# Mutating a helical minibinder against a bacterial DUF3791 protein

The site on this bacterial DUF3791 domain-containing protein posed a mixed chemical problem. Its helices presented methionine, phenylalanine and leucine side chains among aspartates and glutamates, so a binder had to cover nonpolar surface while accommodating charges that are costly to take out of water.

Target sequence: MSKEMEFFTFLMEQYARYKNTTADKVLHQLDELNLTDYVFGMYEMYHSEAIENAFADIDKLIEAKSK

Starting minibinder, 94 residues: SAEEERAIVADVAEQLQEIADEAKEELEEAGGSEELEELYAEAHAEMVELLIELFEEATANASPGVVRRLRVGFLMVLFYVLNEVYELVEELKQ

Folding the sequences together gives this model.
Amino acid sequence: MSKEMEFFTFLMEQYARYKNTTADKVLHQLDELNLTDYVFGMYEMYHSEAIENAFADIDKLIEAKSK
Amino acid sequence: SAEEERAIVADVAEQLQEIADEAKEELEEAGGSEELEELYAEAHAEMVELLIELFEEATANASPGVVRRLRVGFLMVLFYVLNEVYELVEELKQ
Repeated sequence: MSKEMEFFTFLMEQYARYKNTTADKVLHQLDELNLTDYVFGMYEMYHSEAIENAFADIDKLIEAKSK
Repeated sequence: SAEEERAIVADVAEQLQEIADEAKEELEEAGGSEELEELYAEAHAEMVELLIELFEEATANASPGVVRRLRVGFLMVLFYVLNEVYELVEELKQ
């Protein structure tokens, strides 16, 4: 059973809504920045906290990698 | 191989598209916005469940690199197909 995969899917959809974009664009952006494995691997932290904490982390990660 | 990975993703796309096609038929007959949202949620849940099942099967003996690429490929297809259904929902609400 892939609880991690199910949560990652949900996170991509919720983050996309937060950024007023679509989940495919978010996933593509993370993939280009090589962030998908890191964000996927944060399952234990992100699923157990307020989802807005994950949003803030992803924002910072993208900003740091986009320079 | 990249060819094998592409074929696996294409098969996922076909299976998800079948669910999407059925959902679109139901959406066209829906009686209002509440029913449209319920039908979308049902299609969404069905597609995600199928995606996870197919992903587990495809990656059971896969290397970490293959797992990473298939995760992206599977989810890109899922989000593409879901967006197609969602666009119809929004159109029908007009």

All structures and outcomes here were computed, and nothing was measured in a laboratory. Each candidate was made from the template, meaning the best design so far, and compared with it. Binder helices 2 and 3 faced the target.

## Glu56Tyr

Binder Glu56, in helix 2, only grazed target Met1 and Ser2. With tyrosine there, predicted binding was essentially unchanged, and the starting design remained the template. The ring lay against target Ser2 and Met5, but this added packing apparently counted for little.

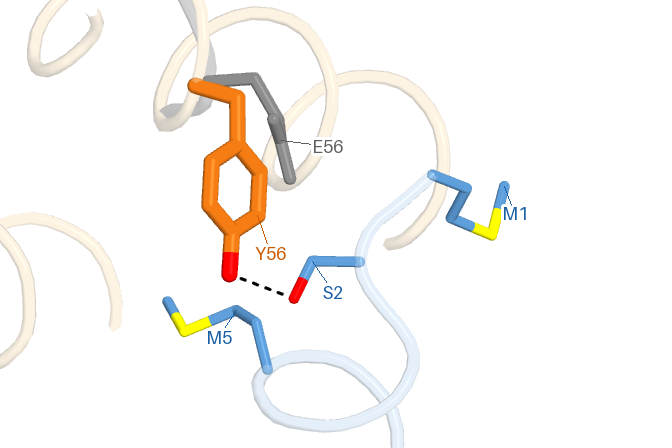
Glu56Tyr with target Met1, Ser2 and Met5, showing the old side chain in gray, the new one in orange and target residues in blue. These views use one predicted model apiece and draw its polar contacts as dashes; only those that persist from model to model count as bonds in the text.

## Tyr80Lys

Binder Tyr80, in helix 3, had no consistent contact with the target. The lysine candidate was predicted to bind far better and became the template. Lys80 rested against target Asp24. No salt bridge was seen, but a flexible, positive side chain probably suited this acidic neighborhood better than a bulky ring.

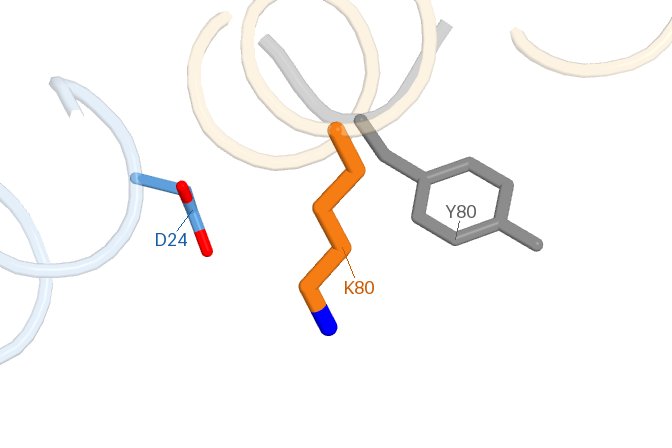
Tyr80Lys with target Asp24.

## Lys80Ala

Alanine replaced the binder lysine that lay against target Asp24. The mutation was expected to hurt binding, so Lys80 was kept. Ala80 made no lasting contact, suggesting that lysine contributed something of its own beyond the removal of tyrosine.

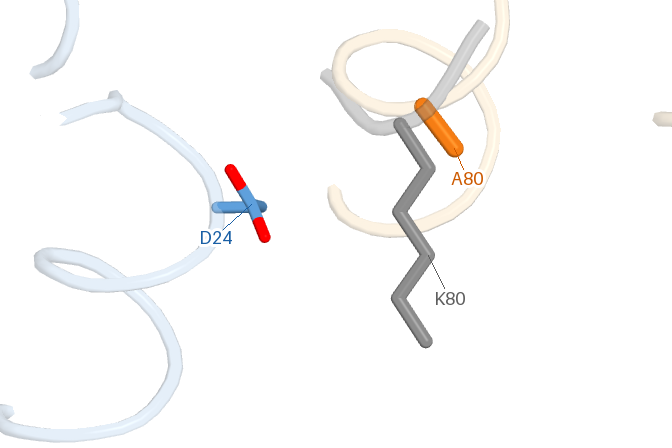
Lys80Ala with target Asp24.

## Ile52Arg

Binder Ile52, in helix 2, sat against target Ser2 and Glu6. Arginine left predicted binding about the same and was not adopted. It touched target Met1 and formed a salt bridge with Glu6, while binder Arg68 lost its packing against target Asp37 and binder Arg71 its salt bridge there. Gains and losses may have cancelled.

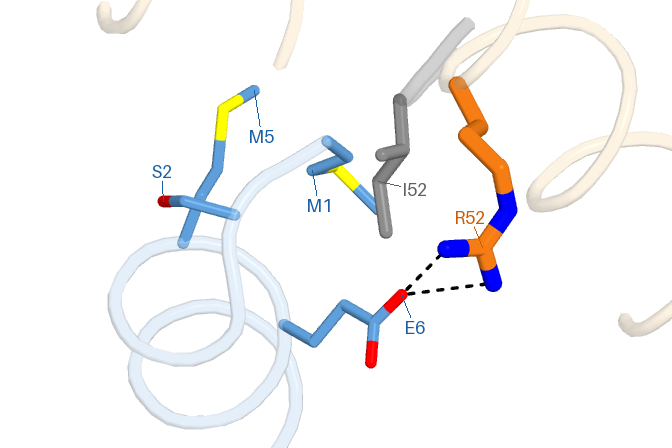
Ile52Arg with target Met1, Ser2, Met5 and Glu6.

## Phe79Ile

From helix 3, binder Phe79 reached target Thr9, Met12, Glu13, Ala23, Asp24 and Leu27. The isoleucine candidate was predicted to bind worse and was set aside. Ile79 lost Thr9 and Glu13 but kept the rest. Although hydrophobic, isoleucine branches next to the backbone, a shape that may have fitted this pocket poorly.

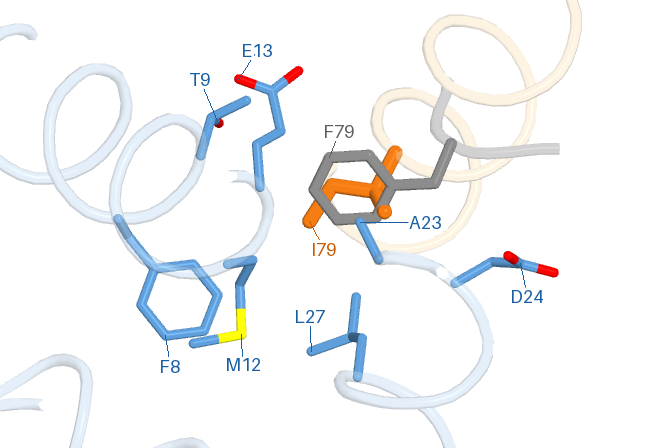
Phe79Ile with target Phe8, Thr9, Met12, Glu13, Ala23, Asp24 and Leu27.

## Arg71Ala

Binder Arg71, in helix 3, lay against target Met5 and Phe40 and formed a salt bridge with Asp37. Shortening it to alanine sharply reduced predicted binding, and arginine stayed. Ala71 retained only Met5, and binder Met76 and Lys80 both lost target Asp24. The cause could have been the missing charge or the missing bulk, since alanine removed both.

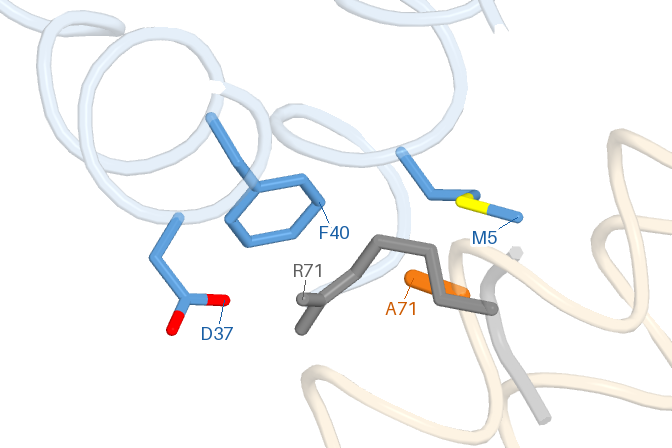
Arg71Ala with target Met5, Asp37 and Phe40.

## Glu56Asp

In the current template, binder Glu56 made hydrogen bonds to target Ser2, including its backbone. Aspartate made no appreciable difference to predicted binding and was not retained. The shorter side chain merely brushed target Met1 and Ser2, so those hydrogen bonds appeared dispensable.

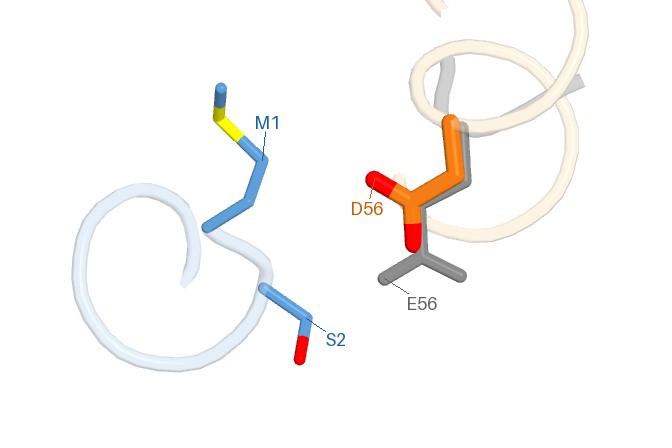
Glu56Asp with target Met1 and Ser2.

## Arg68Glu

Binder Arg68, in helix 3, met target Asp37 through packing and a salt bridge. After charge reversal the candidate was predicted to bind about as well, and the template stood. Glu68 still touched Asp37, placing like charges together, while binder Asn83 gained a hydrogen bond to target Asp24. Water may have screened the repulsion, or the new bond may have offset it.

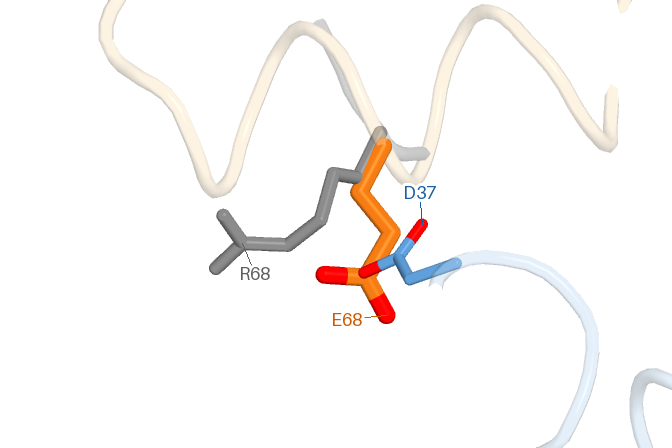
Arg68Glu with target Asp37.

## Leu82Arg

Binder Leu82, in helix 3, made only glancing contact with target Glu13. Arginine was predicted to impair binding severely and was dropped. It formed a salt bridge with Glu13, but packing was lost between binder His44 and that glutamate, binder Met76 and target His28, and binder Lys80 and target Asp24. The long, charged side chain probably unsettled more than its ion pair could repay.

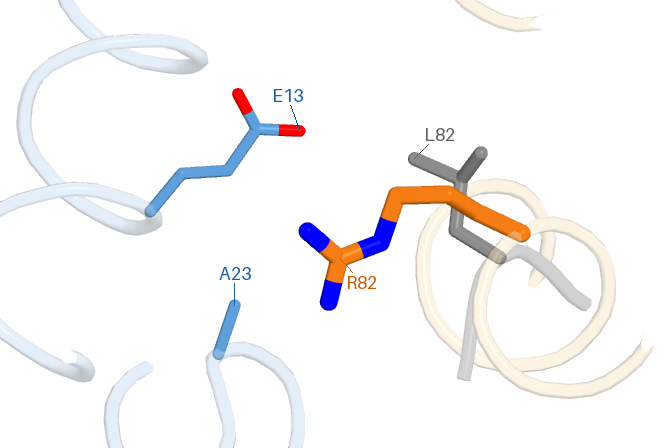
Leu82Arg with target Glu13 and Ala23.

## Arg71Met

Methionine replaced binder Arg71, whose target partners were Met5, Phe40 and Asp37. Predicted binding held steady, and the template kept arginine. Met71 formed no salt bridge but nestled against target Met5, Phe8 and Phe40. Taken with the alanine result, this suggested that a long side chain reaching Phe40 mattered more than positive charge.

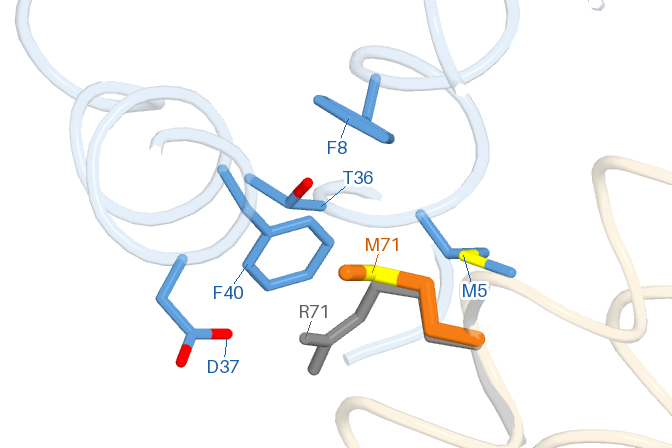
Arg71Met with target Met5, Phe8, Thr36, Asp37 and Phe40.

## Asn83Gln

Binder Asn83, in helix 3, scarcely reached target Thr22. Glutamine was expected neither to help nor to hurt binding and was not carried forward. The longer amide still only skimmed Thr22, so its extra reach found no new partner.

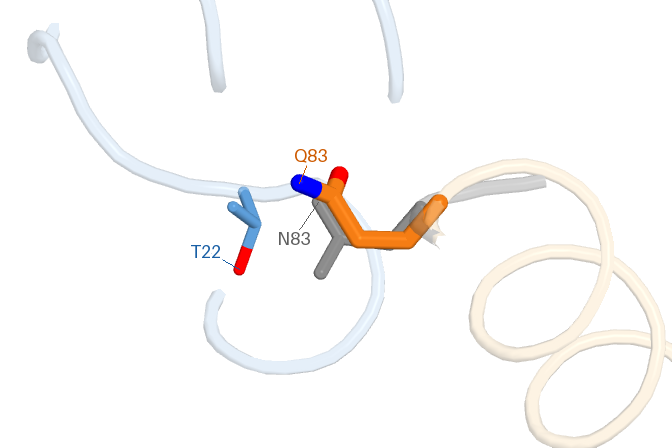
Asn83Gln with target Thr22.

## Val72Ser

Binder Val72, in helix 3, rested on target Asp31. Predicted binding was about the same with serine, and valine remained. The hydroxyl formed a hydrogen bond to Asp31, apparently an even exchange for the packing at this polar spot.

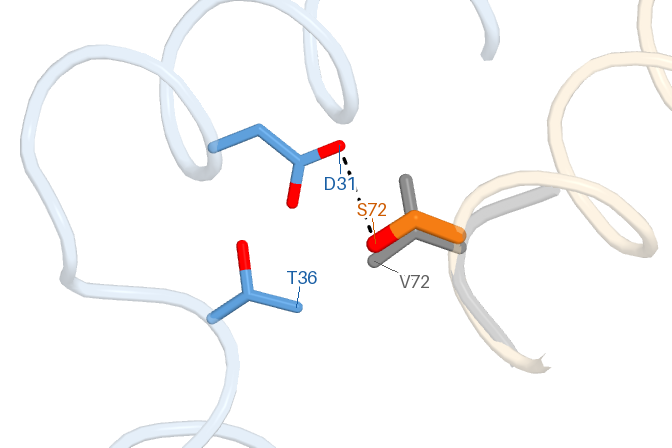
Val72Ser with target Asp31 and Thr36.

## Asn83Asp

Aspartate put a negative charge in place of binder Asn83, which lightly touched target Thr22. Predicted binding was effectively unchanged, so the template stayed. Asp83 kept that faint contact, while binder Arg71 gained target Phe8 and binder Lys80 lost target Asp24. Direct contact with Asp24 was therefore probably not the whole explanation for the lysine's benefit.

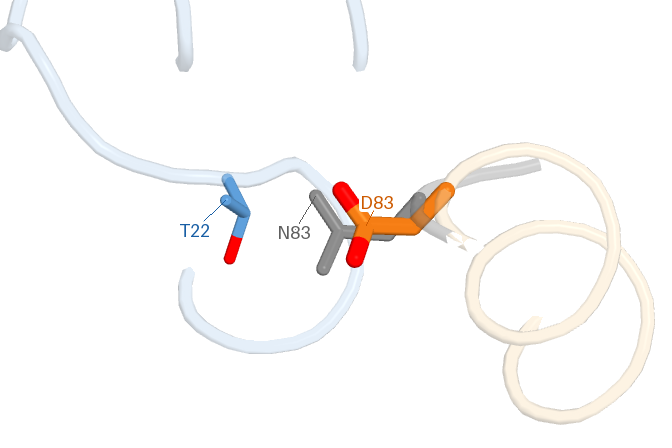
Asn83Asp with target Thr22.

## Phe79Asn

Asparagine replaced the binder ring that spanned target Thr9, Met12, Glu13, Ala23, Asp24 and Leu27. This candidate was predicted to bind far worse and was discarded. It could not be placed reliably on the target, leaving no contacts to interpret. A small polar amide was presumably a poor match for Met12, Ala23 and Leu27.

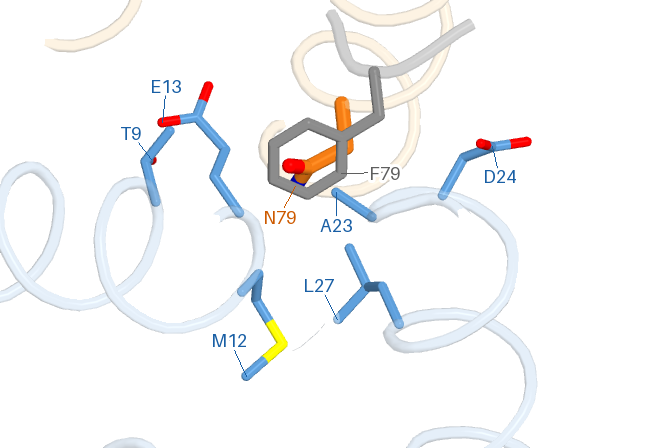
Phe79Asn with target Thr9, Met12, Glu13, Ala23, Asp24 and Leu27.

## Phe79Leu

Leucine replaced binder Phe79 in the same pocket around target Met12 and Leu27. The mutation was predicted to improve binding and joined Lys80 in the template. Leu79 kept all the ring's partners except Glu13. Binder Val48, Leu78 and Asn83 gained packing against target Glu6, Thr9 and Thr22, respectively, although binder Ile52 lost target Glu6 and binder Val72 lost target Asp31.

Unlike isoleucine, leucine still reached Thr9. Branching farther from the backbone may have let it fill the pocket, while being smaller than phenylalanine may have let neighboring residues settle closer.

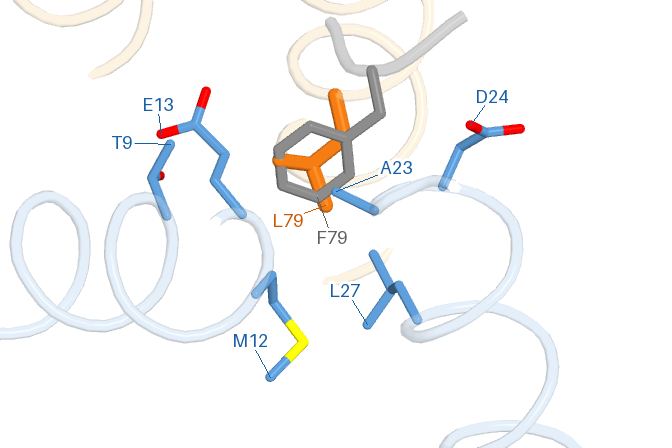
Phe79Leu with target Thr9, Met12, Glu13, Ala23, Asp24 and Leu27.

## Leu78Met

Binder Leu78, in helix 3, now leaned on target Thr9. Methionine reduced predicted binding, so leucine was kept. Met78 touched the same threonine, and the contacts did not explain the difference.

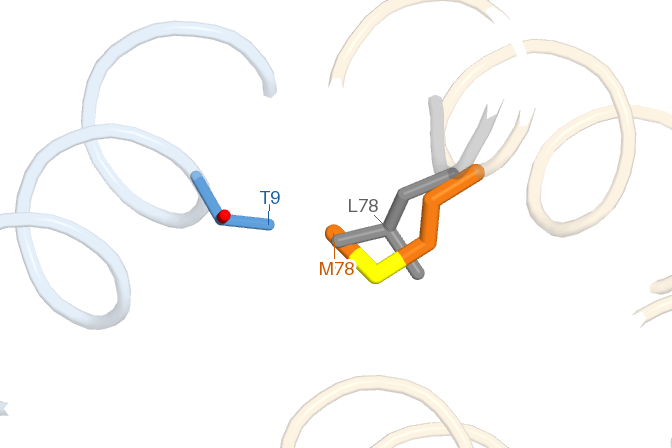
Leu78Met with target Thr9.

## Leu79Asp

Binder Leu79 contacted target Thr9, Met12, Ala23, Asp24 and Leu27. Aspartate was expected to hurt binding greatly and was rejected. No dependable bound arrangement emerged. In the earlier arrangement, its carboxylate would probably have been buried among nonpolar groups and close to the negative charge of Asp24.

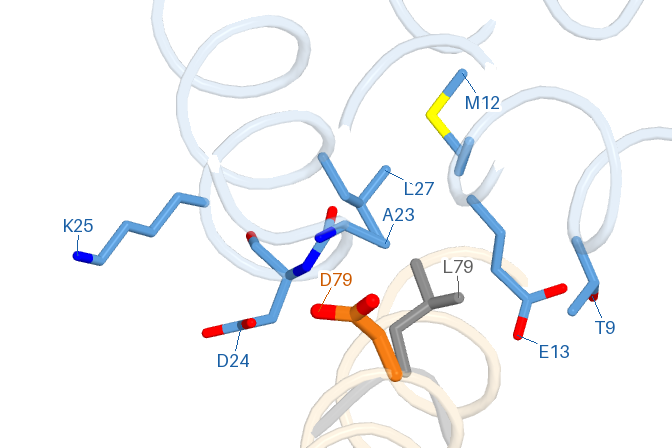
Leu79Asp laid onto the earlier design's pose, with target Thr9, Met12, Glu13, Ala23, Asp24, Lys25 and Leu27.

## Tyr80Lys/Phe79Leu and the target's preferences

The best design of the series carried Tyr80Lys/Phe79Leu. It was predicted to bind far better than the start, and its interface was modelled with confidence.

Final sequence: SAEEERAIVADVAEQLQEIADEAKEELEEAGGSEELEELYAEAHAEMVELLIELFEEATANASPGVVRRLRVGFLMVLLKVLNEVYELVEELKQ

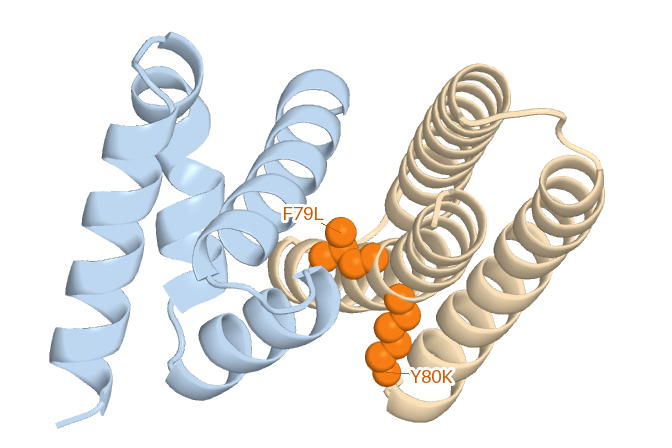
The whole final complex, with the target in pale blue, the binder in pale orange and the side chains that differ from the start as orange spheres.

Binder helix 3 carried most of the interface. Its Leu75 covered target Met5 and Phe8, its Met76 met target Asp24, Leu27 and His28, and its Tyr86 lay against target Arg17. From helix 2, His44 hydrogen-bonded to target Glu13 and Phe55 touched target Met5. These binder positions were never mutated, so their preferences remained untested. Positions 52, 56, 68, 72 and 83 tolerated the substitutions tried without predicted gain.

The predictions favored a hydrophobic side chain of suitable shape at binder position 79, with leucine ahead of phenylalanine and isoleucine behind both. They favored lysine at 80 beside target Asp24, leucine over methionine at 78, and a long side chain at 71, either arginine or methionine, that reached target Phe40. The main choices they argued against were asparagine or aspartate at 79, tyrosine or alanine at 80, alanine at 71, and arginine at 82, even though it added a salt bridge.